Researcher: The target is a bacterial YdhG-like domain-containing protein, possibly one domain of it: MPRPTTIAEYLQAAPREGQPHLRRLYALLKRVAPNAQEAIKWGNPFFVEPRFVFAFSAHKAHVNFVPSAASLAAFGEELKSYRTTQNMLQLPYDQPLPEDLIRRIAEHCVQTVSEREDAGFW

The starting nanobody, numbered sequentially along its chain, is: EVQLVESGGGLVQPGGSLRLSCVGSGRSLAGLLLGWYRQAPGQEPEFLARINIFDQTEYADSVKGRFTISRDLAKSTVYLQMDYLKPEDTAVYYCNAEDPLGTINAWGQGTQVTVSS

Co-folded model of the target and the binder:
Amino acid sequence: MPRPTTIAEYLQAAPREGQPHLRRLYALLKRVAPNAQEAIKWGNPFFVEPRFVFAFSAHKAHVNFVPSAASLAAFGEELKSYRTTQNMLQLPYDQPLPEDLIRRIAEHCVQTVSEREDAGFW
Amino acid sequence: EVQLVESGGGLVQPGGSLRLSCVGSGRSLAGLLLGWYRQAPGQEPEFLARINIFDQTEYADSVKGRFTISRDLAKSTVYLQMDYLKPEDTAVYYCNAEDPLGTINAWGQGTQVTVSS
């Protein structure tokens, strides 16, 4: 399959064991940001309005969800039981997707983007 | 706007190691594609390594296995660990930061690395 140009194509090409999580995550994010433009940047799914809202990347055993740094920080207490990197929430495919938490983080991302007064992507 | 400042260059013997640092200011590096390039006198600039916001990395064949890019967003810094240095690694090393829209394409002023006995 050629390199994906849409998020749907990206999901089809992702590791099979991760596709249920990835499809759930995509559906959830699309509901939170229904008017966001979808793009593949640096080989991975992005949602933009027209600035960065959130992104994710599929890996062999987990998906990395990338909210804004501010949104990730705002949920620090609830994220203590999850693996995070500097800017990513790691979501293993062999664990239930924490949909309510992700939804709330994603909603925070959308809200903070709409409140910005500058023209920067981030 | 982001400003980048490289450091850590110097004179090193063949087979030695150096760690380059690139400190960003003006904005967070979290959303940026970060990279290292080098240019020797009379040569074209050469891509070496880059790391994206998902920690996925890419290396030029000439440095794969010897150089390692990493980032520490809390310190607003991107690193290039250079091991098993050779005389042909002698160059000015530049870091670069780019956003997904191409609105940012920032370069540092460079740091000299000289590999000589």
């Amino acid at each position: 399959m050629p390199r994906p140009t849409t998020i749907a194509e990206y999901l089809q090409a992702a590791p099979r064991e991760g596709q249920p999580h990835l499809r759930r995550l995509y559906a959830l994010l699309k509901r939170v940001a229904p008017n966001a433009q979808e793009a593949i940047k640096w080989g991975n799914p992005f949602f933009v309005e027209p600035r960065f809202v959130f992104a994710f990347s599929a890996h062999k055993a987990h998906v990395n969800f990338v909210p804004s740094a501010a949104s990730l920080a705002a949920f620090g207490e609830e994220l203590k039981s999850y693996r995070t990197t500097q800017n990513m929430l790691q979501l293993p495919y062999d664990q239930p997707l924490p949909e309510d938490l992700i939804r709330r983080i994603a909603e925070h991302c959308v809200q903070t983007v709409s409140e910005r007064e500058d023209a920067g992507f981030w | 706007e982001v400003q980048l400042v490289e450091s850590g260059g110097g004179l090193v013997q063949p087979g030695g190691s150096l760690r380059l640092s690139c400190v960003g200011s003006g904005r967070s590096l979290a959303g940026l594609l970060l990279g290292w390039y080098r240019q020797a006198p009379g040569q074209e600039p050469e891509f070496l390594a880059r790391i994206n916001i998902f920690d996925q990395t890419e290396y030029a064949d000439s440095v794969k296995g010897r150089f390692t890019i990493s980032r520490d967003l809390a310190k607003s810094t991107v690193y290039l660990q250079m091991d098993y240095l050779k005389p042909e690694d002698t160059a000015v090393y530049y870091c670069n930061a780019e956003d997904p829209l191409g609105t940012i394409n920032a370069w540092g002023q460079g740091t000299q690395v000289t590999v000589s006995s």

Modeller: All the structures and binding outcomes we discuss are computed, and none is measured.

Researcher: Is a gain, a loss or no change predicted from Phe54Tyr in the binder's CDR2?

Modeller: A large loss. Phe54 lies against the target's Asn44, Phe46, Ala55, Phe56, Ser57 and Val66, all on strands. With tyrosine, no reliable bound arrangement emerges. The added hydroxyl may lack room or a hydrogen-bonding partner there.

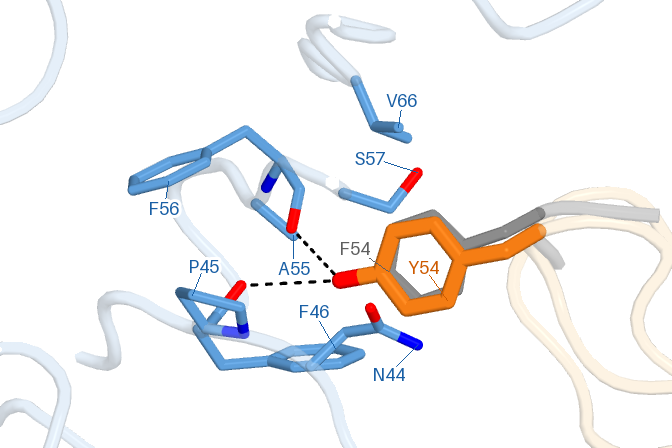
Phe54Tyr by target Phe46, Phe56 and Val66, with the old side chain gray, the new one orange and target residues blue. Throughout, dashed lines are the polar contacts of just the one model drawn; some don't hold up in repeat predictions, and the text doesn't count them.

Researcher: Does Leu101Ile, in CDR3, make the binder less effective in the model?

Modeller: No, about equally effective. Both isomers rest against the target's Phe121, so branching seems to matter little here. Elsewhere, the binder trades hydrogen bonds to target Asn87 for contacts with Gln86. The starting design remains the running best.

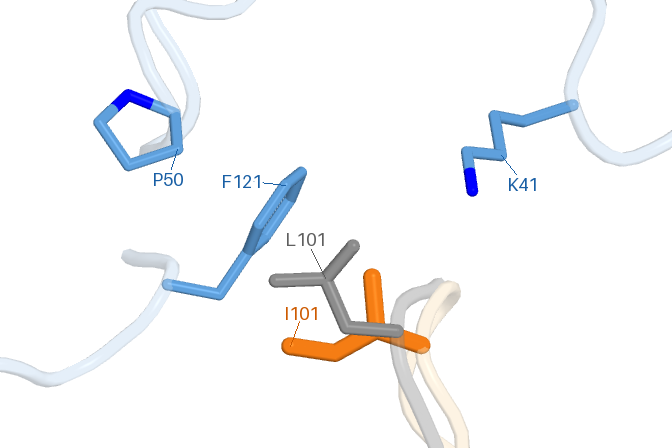
Leu101Ile with target Lys41, Pro50 and Phe121.

Researcher: Does the Phe54Leu variant retain, exceed or fall short of the running best's predicted binding?

Modeller: It falls far short, and the model cannot place it with confidence. Leucine is hydrophobic too, but smaller and not flat, so it probably cannot cover the strand surface as the ring does.

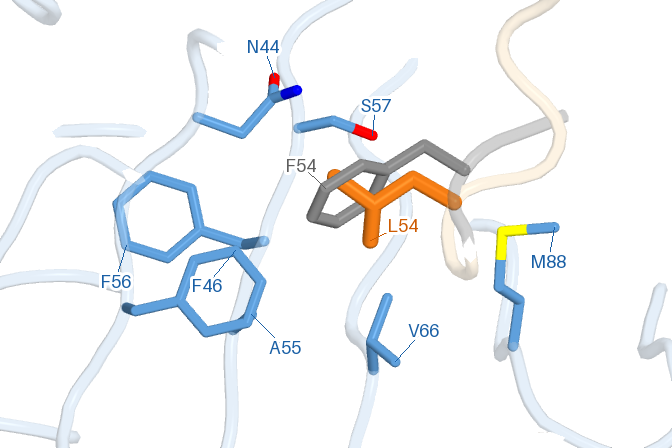
Phe54Leu with target Phe46, Phe56, Val66 and Met88.

Researcher: Could Gly31Leu, in CDR1, give the binder a tighter hold?

Modeller: Yes, a tighter hold is predicted. Gly31 offers only a backbone hydrogen bond to the target's Trp122. Leucine keeps that and lays its side chain against target Phe52 and Trp122, plausibly burying exposed aromatic surface. Binder Arg27 also gains a salt bridge to target Asp118, and binder Asp99 meets Trp122 while Ile53 leaves it. This becomes the running best.

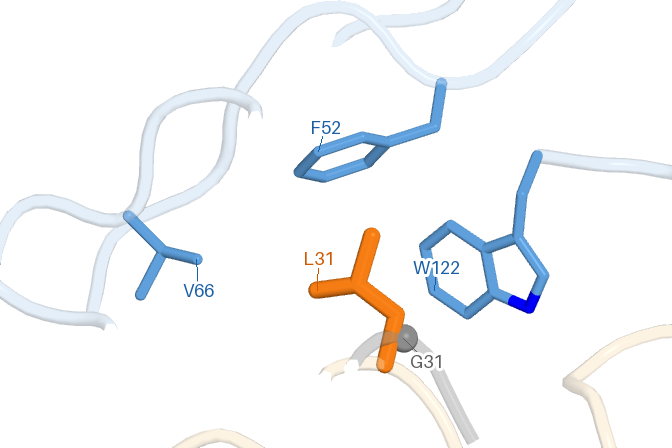
Gly31Leu with target Phe52, Val66 and Trp122.

Researcher: What's the predicted effect of Leu31Asn?

Modeller: Negative. Asparagine still touches and hydrogen-bonds to the target's Trp122, but no longer reaches Phe52. The binder's Arg27 and Asp99 also lose some packing. A polar amide seems a poorer partner for those rings, so Leu31 stays.

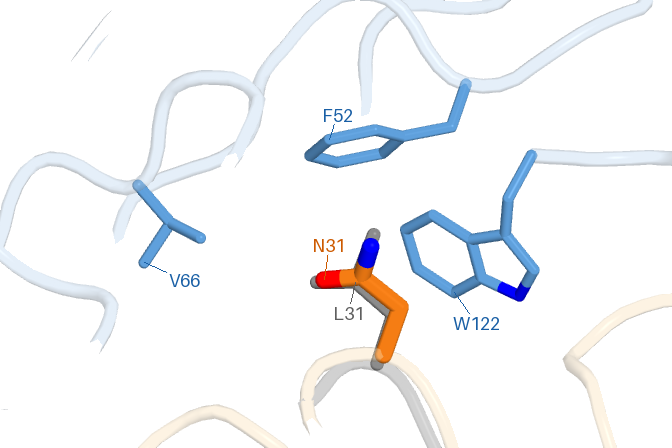
Leu31Asn with target Phe52, Val66 and Trp122.

Researcher: Gain, loss or no change from Asp99Phe in CDR3?

Modeller: A large predicted loss. Asp99 sits against the target's Trp122, and with phenylalanine there is no dependable model of the complex. A ring might seem a natural neighbour for tryptophan, but it may crowd the site or disturb the binder's loop.

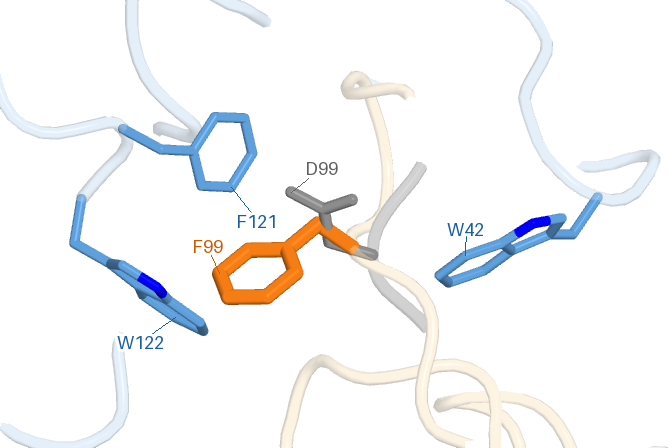
Asp99Phe with target Trp42, Phe121 and Trp122.

Researcher: With Leu31 in place, does Phe54Leu make the binder less effective?

Modeller: Yes, far less effective in the prediction. Phe54 now touches the target's Met88 as well as the strands, and leucine again leaves the binding mode uncertain. The improvement in CDR1 apparently cannot make up for the missing ring.

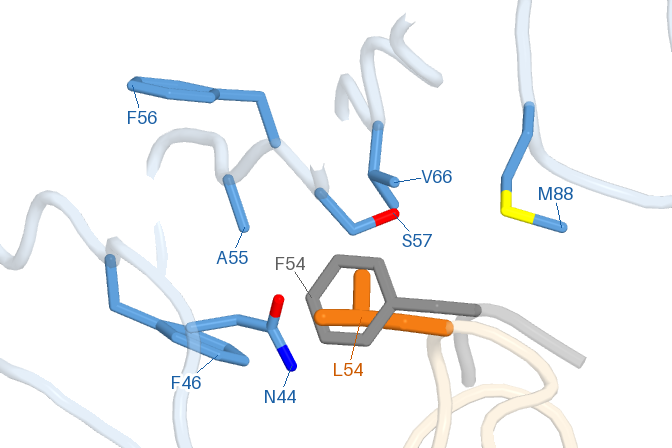
Phe54Leu with target Asn44, Phe46, Val66 and Met88.

Researcher: Does Asp99Glu retain, exceed or fall short of the running best?

Modeller: It is predicted to fall short. Glutamate keeps the charge and the contact with target Trp122, but its extra carbon seems to shift the fit. Binder Ile53 and Leu101 pick up contacts, while Arg27 loses its salt bridge and framework Arg71 its backbone hydrogen bond to target Gln86. Both larger replacements suggest that position 99 suits a short side chain.

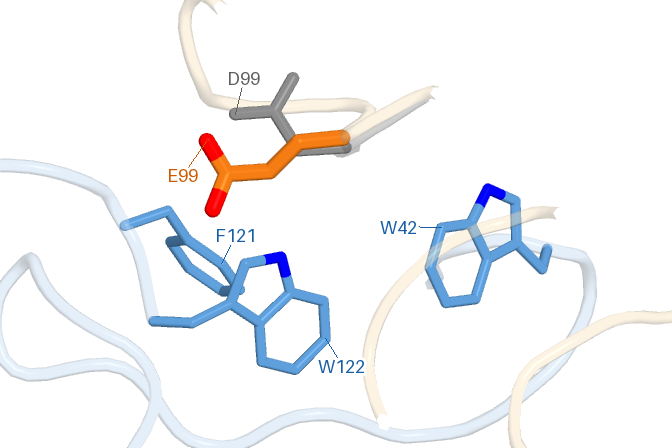
Asp99Glu with target Trp42, Phe121 and Trp122.

Researcher: Could Arg27Gly, in CDR1, tighten the hold?

Modeller: No, the modelled hold stays similar. Arginine's packing and salt bridge with target Asp118 disappear, and glycine makes no lasting contact. Water competes for exposed charges, which may be why this pair counts for little. It is therefore unlikely to explain the gain from Gly31Leu. The running best keeps Arg27.

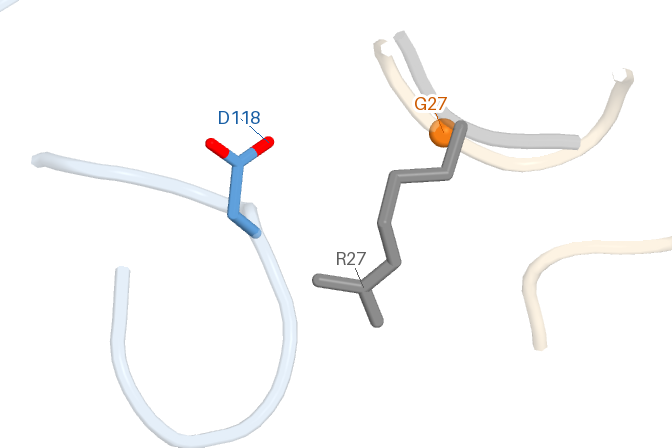
Arg27Gly with target Asp118.

Researcher: What effect is expected from Ile53Thr in CDR2?

Modeller: Positive. Isoleucine touches the target's Trp42 and Phe46 and makes a backbone hydrogen bond to Asn87. Threonine keeps only that bond, and the binder also loses Arg27's contacts with Asp118 and Leu31's hydrogen bond to Trp122. The contacts don't explain the gain, though a smaller, more polar side chain may sit more easily here. Thr53 joins Leu31 in the running best.

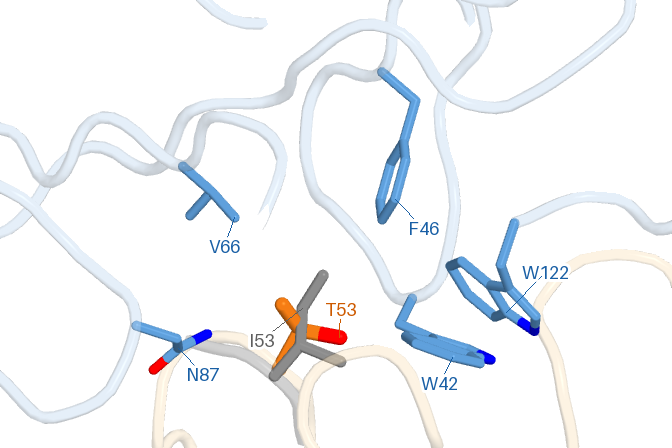
Ile53Thr with target Trp42, Phe46 and Asn87.

Researcher: Gain, loss or no change from Pro100Tyr in CDR3?

Modeller: A predicted gain. Proline rests on the target's Lys41, Trp42, Phe121 and Trp122. Tyrosine keeps the first two and exchanges the others for Phe46, Val48 and Phe52. It also makes a backbone hydrogen bond to Lys41, and its hydroxyl bonds to the backbone of target Phe52. The ring probably fills a hydrophobic recess beyond proline's reach, with its polar tip satisfied. This replacement is carried forward.

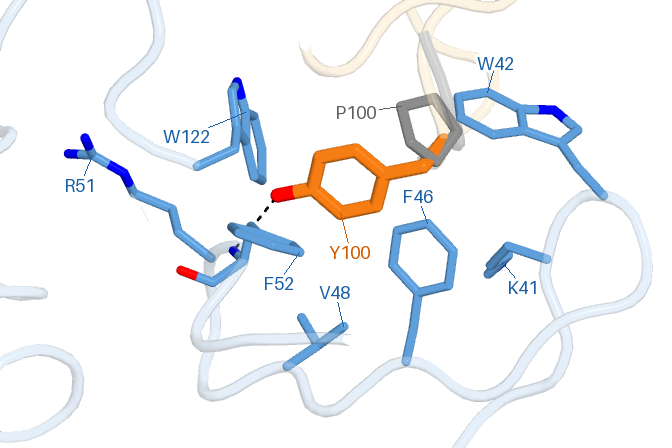
Pro100Tyr with target Lys41, Trp42, Phe46, Val48 and Phe52.

Researcher: Does Tyr100Asn render the binder less effective?

Modeller: Yes, much less, by the prediction. Asparagine falls back on the target residues that proline touched, losing Phe46, Val48, Phe52 and both hydrogen bonds. Binder Leu101 regains target Phe121, but binder Asn52 comes away from Trp42. A short polar group evidently cannot stand in for tyrosine's reach and ring, so Tyr100 stays.

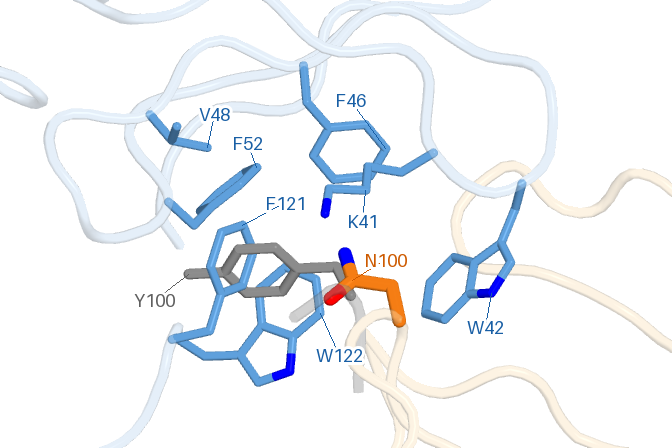
Tyr100Asn with target Lys41, Trp42, Phe52, Phe121 and Trp122.

Researcher: Does Leu33Phe, in CDR1, retain, exceed or fall short of the running best's predicted binding?

Modeller: It falls far short. Leu33 nestles against the target's Trp42, whereas the phenylalanine variant finds no convincing placement. The binder's Asn52 and Tyr100 also touch that tryptophan, so there may be no space for a bigger, stiffer side chain.

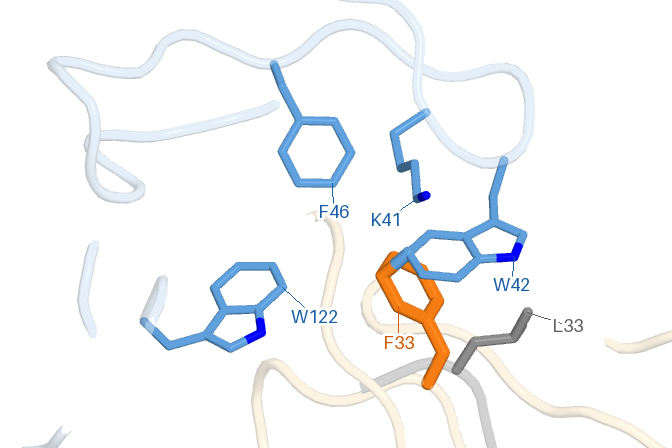
Leu33Phe with target Lys41, Trp42, Phe46 and Trp122.

Researcher: Could Leu32Ser, next door, give a tighter hold?

Modeller: No, the predicted hold is much the same. Either residue only grazes the target's Trp42, so little interface is at stake. Binder Arg27 gains a contact with target Trp122, and Tyr100 loses its packing on Lys41. The running best is unchanged.

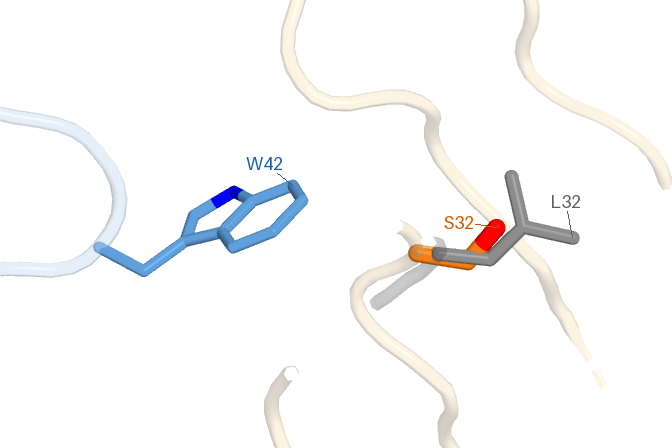
Leu32Ser with target Trp42.

Researcher: And the predicted effect of Glu98Lys in CDR3?

Modeller: Neutral. Both side chains scarcely reach the target's Trp42, which probably explains why reversing the charge matters so little. In the framework, a hydrogen bond from Asp72 to target Gln86 replaces the one from Arg71. Glu98 is kept.

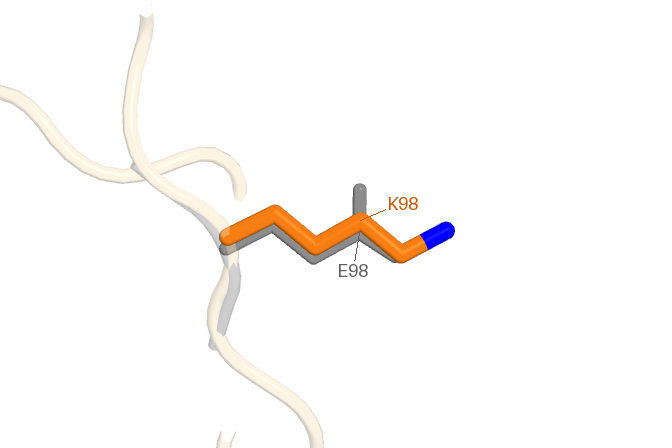
Glu98Lys, with no target residue near enough to draw.

Researcher: Gain, loss or no change from Leu33His?

Modeller: A predicted loss, though milder than with phenylalanine. Histidine keeps the contact with target Trp42 and even adds a hydrogen bond to it. That bond may not repay the cost of burying a polar ring. Both replacements suggest that leucine's aliphatic shape fits best, and it stays.

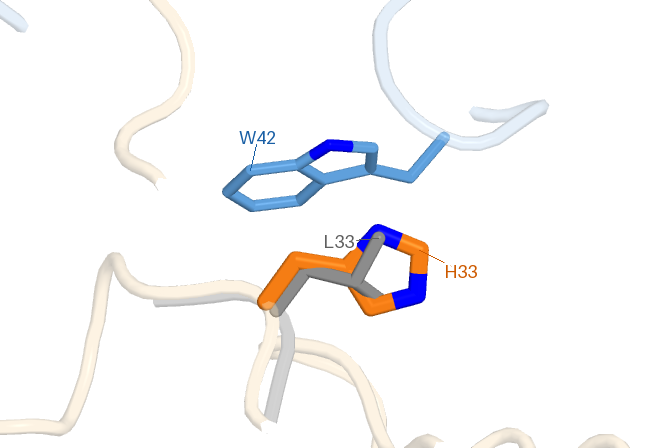
Leu33His with target Trp42.

Researcher: On the current running best, does Phe54Tyr make the binder less effective?

Modeller: Yes, the model makes it far less effective. Phe54 still spans the target's strands and Met88, and tyrosine again yields no trustworthy complex. The hydroxyl finds a backbone partner at position 100, but presumably finds no such welcome here.

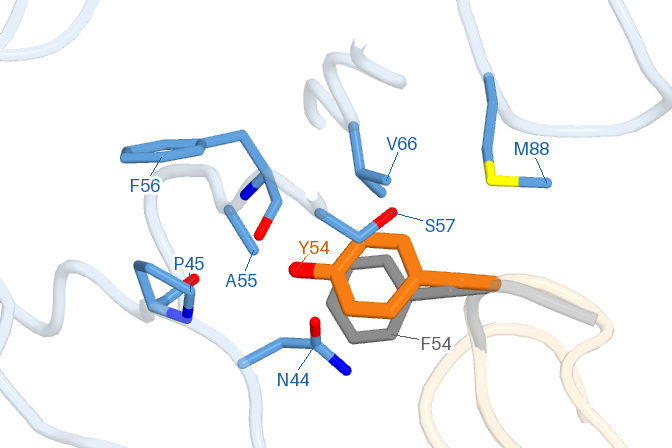
Phe54Tyr, laid onto the earlier design's pose, with target Asn44, Phe56, Val66 and Met88.

Researcher: Which design comes out best overall?

Modeller: The one carrying Gly31Leu + Ile53Thr + Pro100Tyr. It is predicted to bind far better than the start, with a confidently modelled interface. Its sequence is: EVQLVESGGGLVQPGGSLRLSCVGSGRSLALLLLGWYRQAPGQEPEFLARINTFDQTEYADSVKGRFTISRDLAKSTVYLQMDYLKPEDTAVYYCNAEDYLGTINAWGQGTQVTVSS

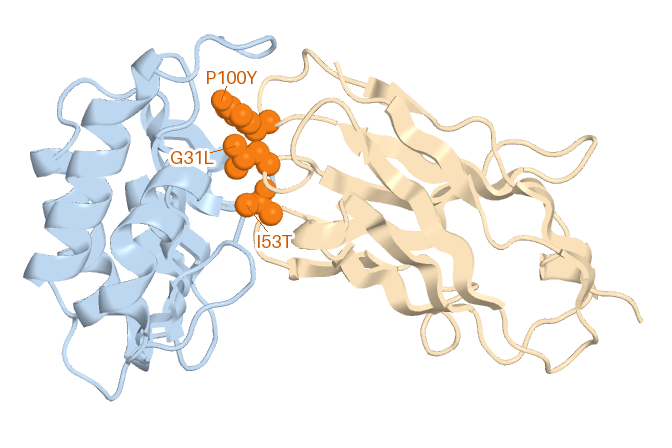
The final complex, with the target pale blue, the binder pale orange and the side chains that differ from the start as orange spheres.

Researcher: What does this target want from a binder?

Modeller: The predictions favor close-fitting hydrophobic side chains on its aromatic-rich surface. The binder's Phe54 covers the strands around target Phe46 and Val66. Tyr100 reaches target Phe46, Val48 and Phe52, with a backbone partner for its hydroxyl. Leucines at 31 and 33 meet target Phe52 and Trp42 respectively.

They also favor a short aspartate at 99 and threonine at 53, which in the final model touches target Trp42 and hydrogen-bonds to Asn87. Binder Gln56 hydrogen-bonds to target Asn44, and framework Arg71 and Leu73 engage Gln86 and Asn87, although these three are never varied. Binder positions 27, 32, 98 and 101 tolerate the replacements tried.

The changes to avoid, going by the predictions, are tyrosine or leucine at 54, asparagine at 31 or 100, rings at 33, and longer or bulkier side chains at 99. Fit appears to count for more here than an extra hydrogen bond or salt bridge.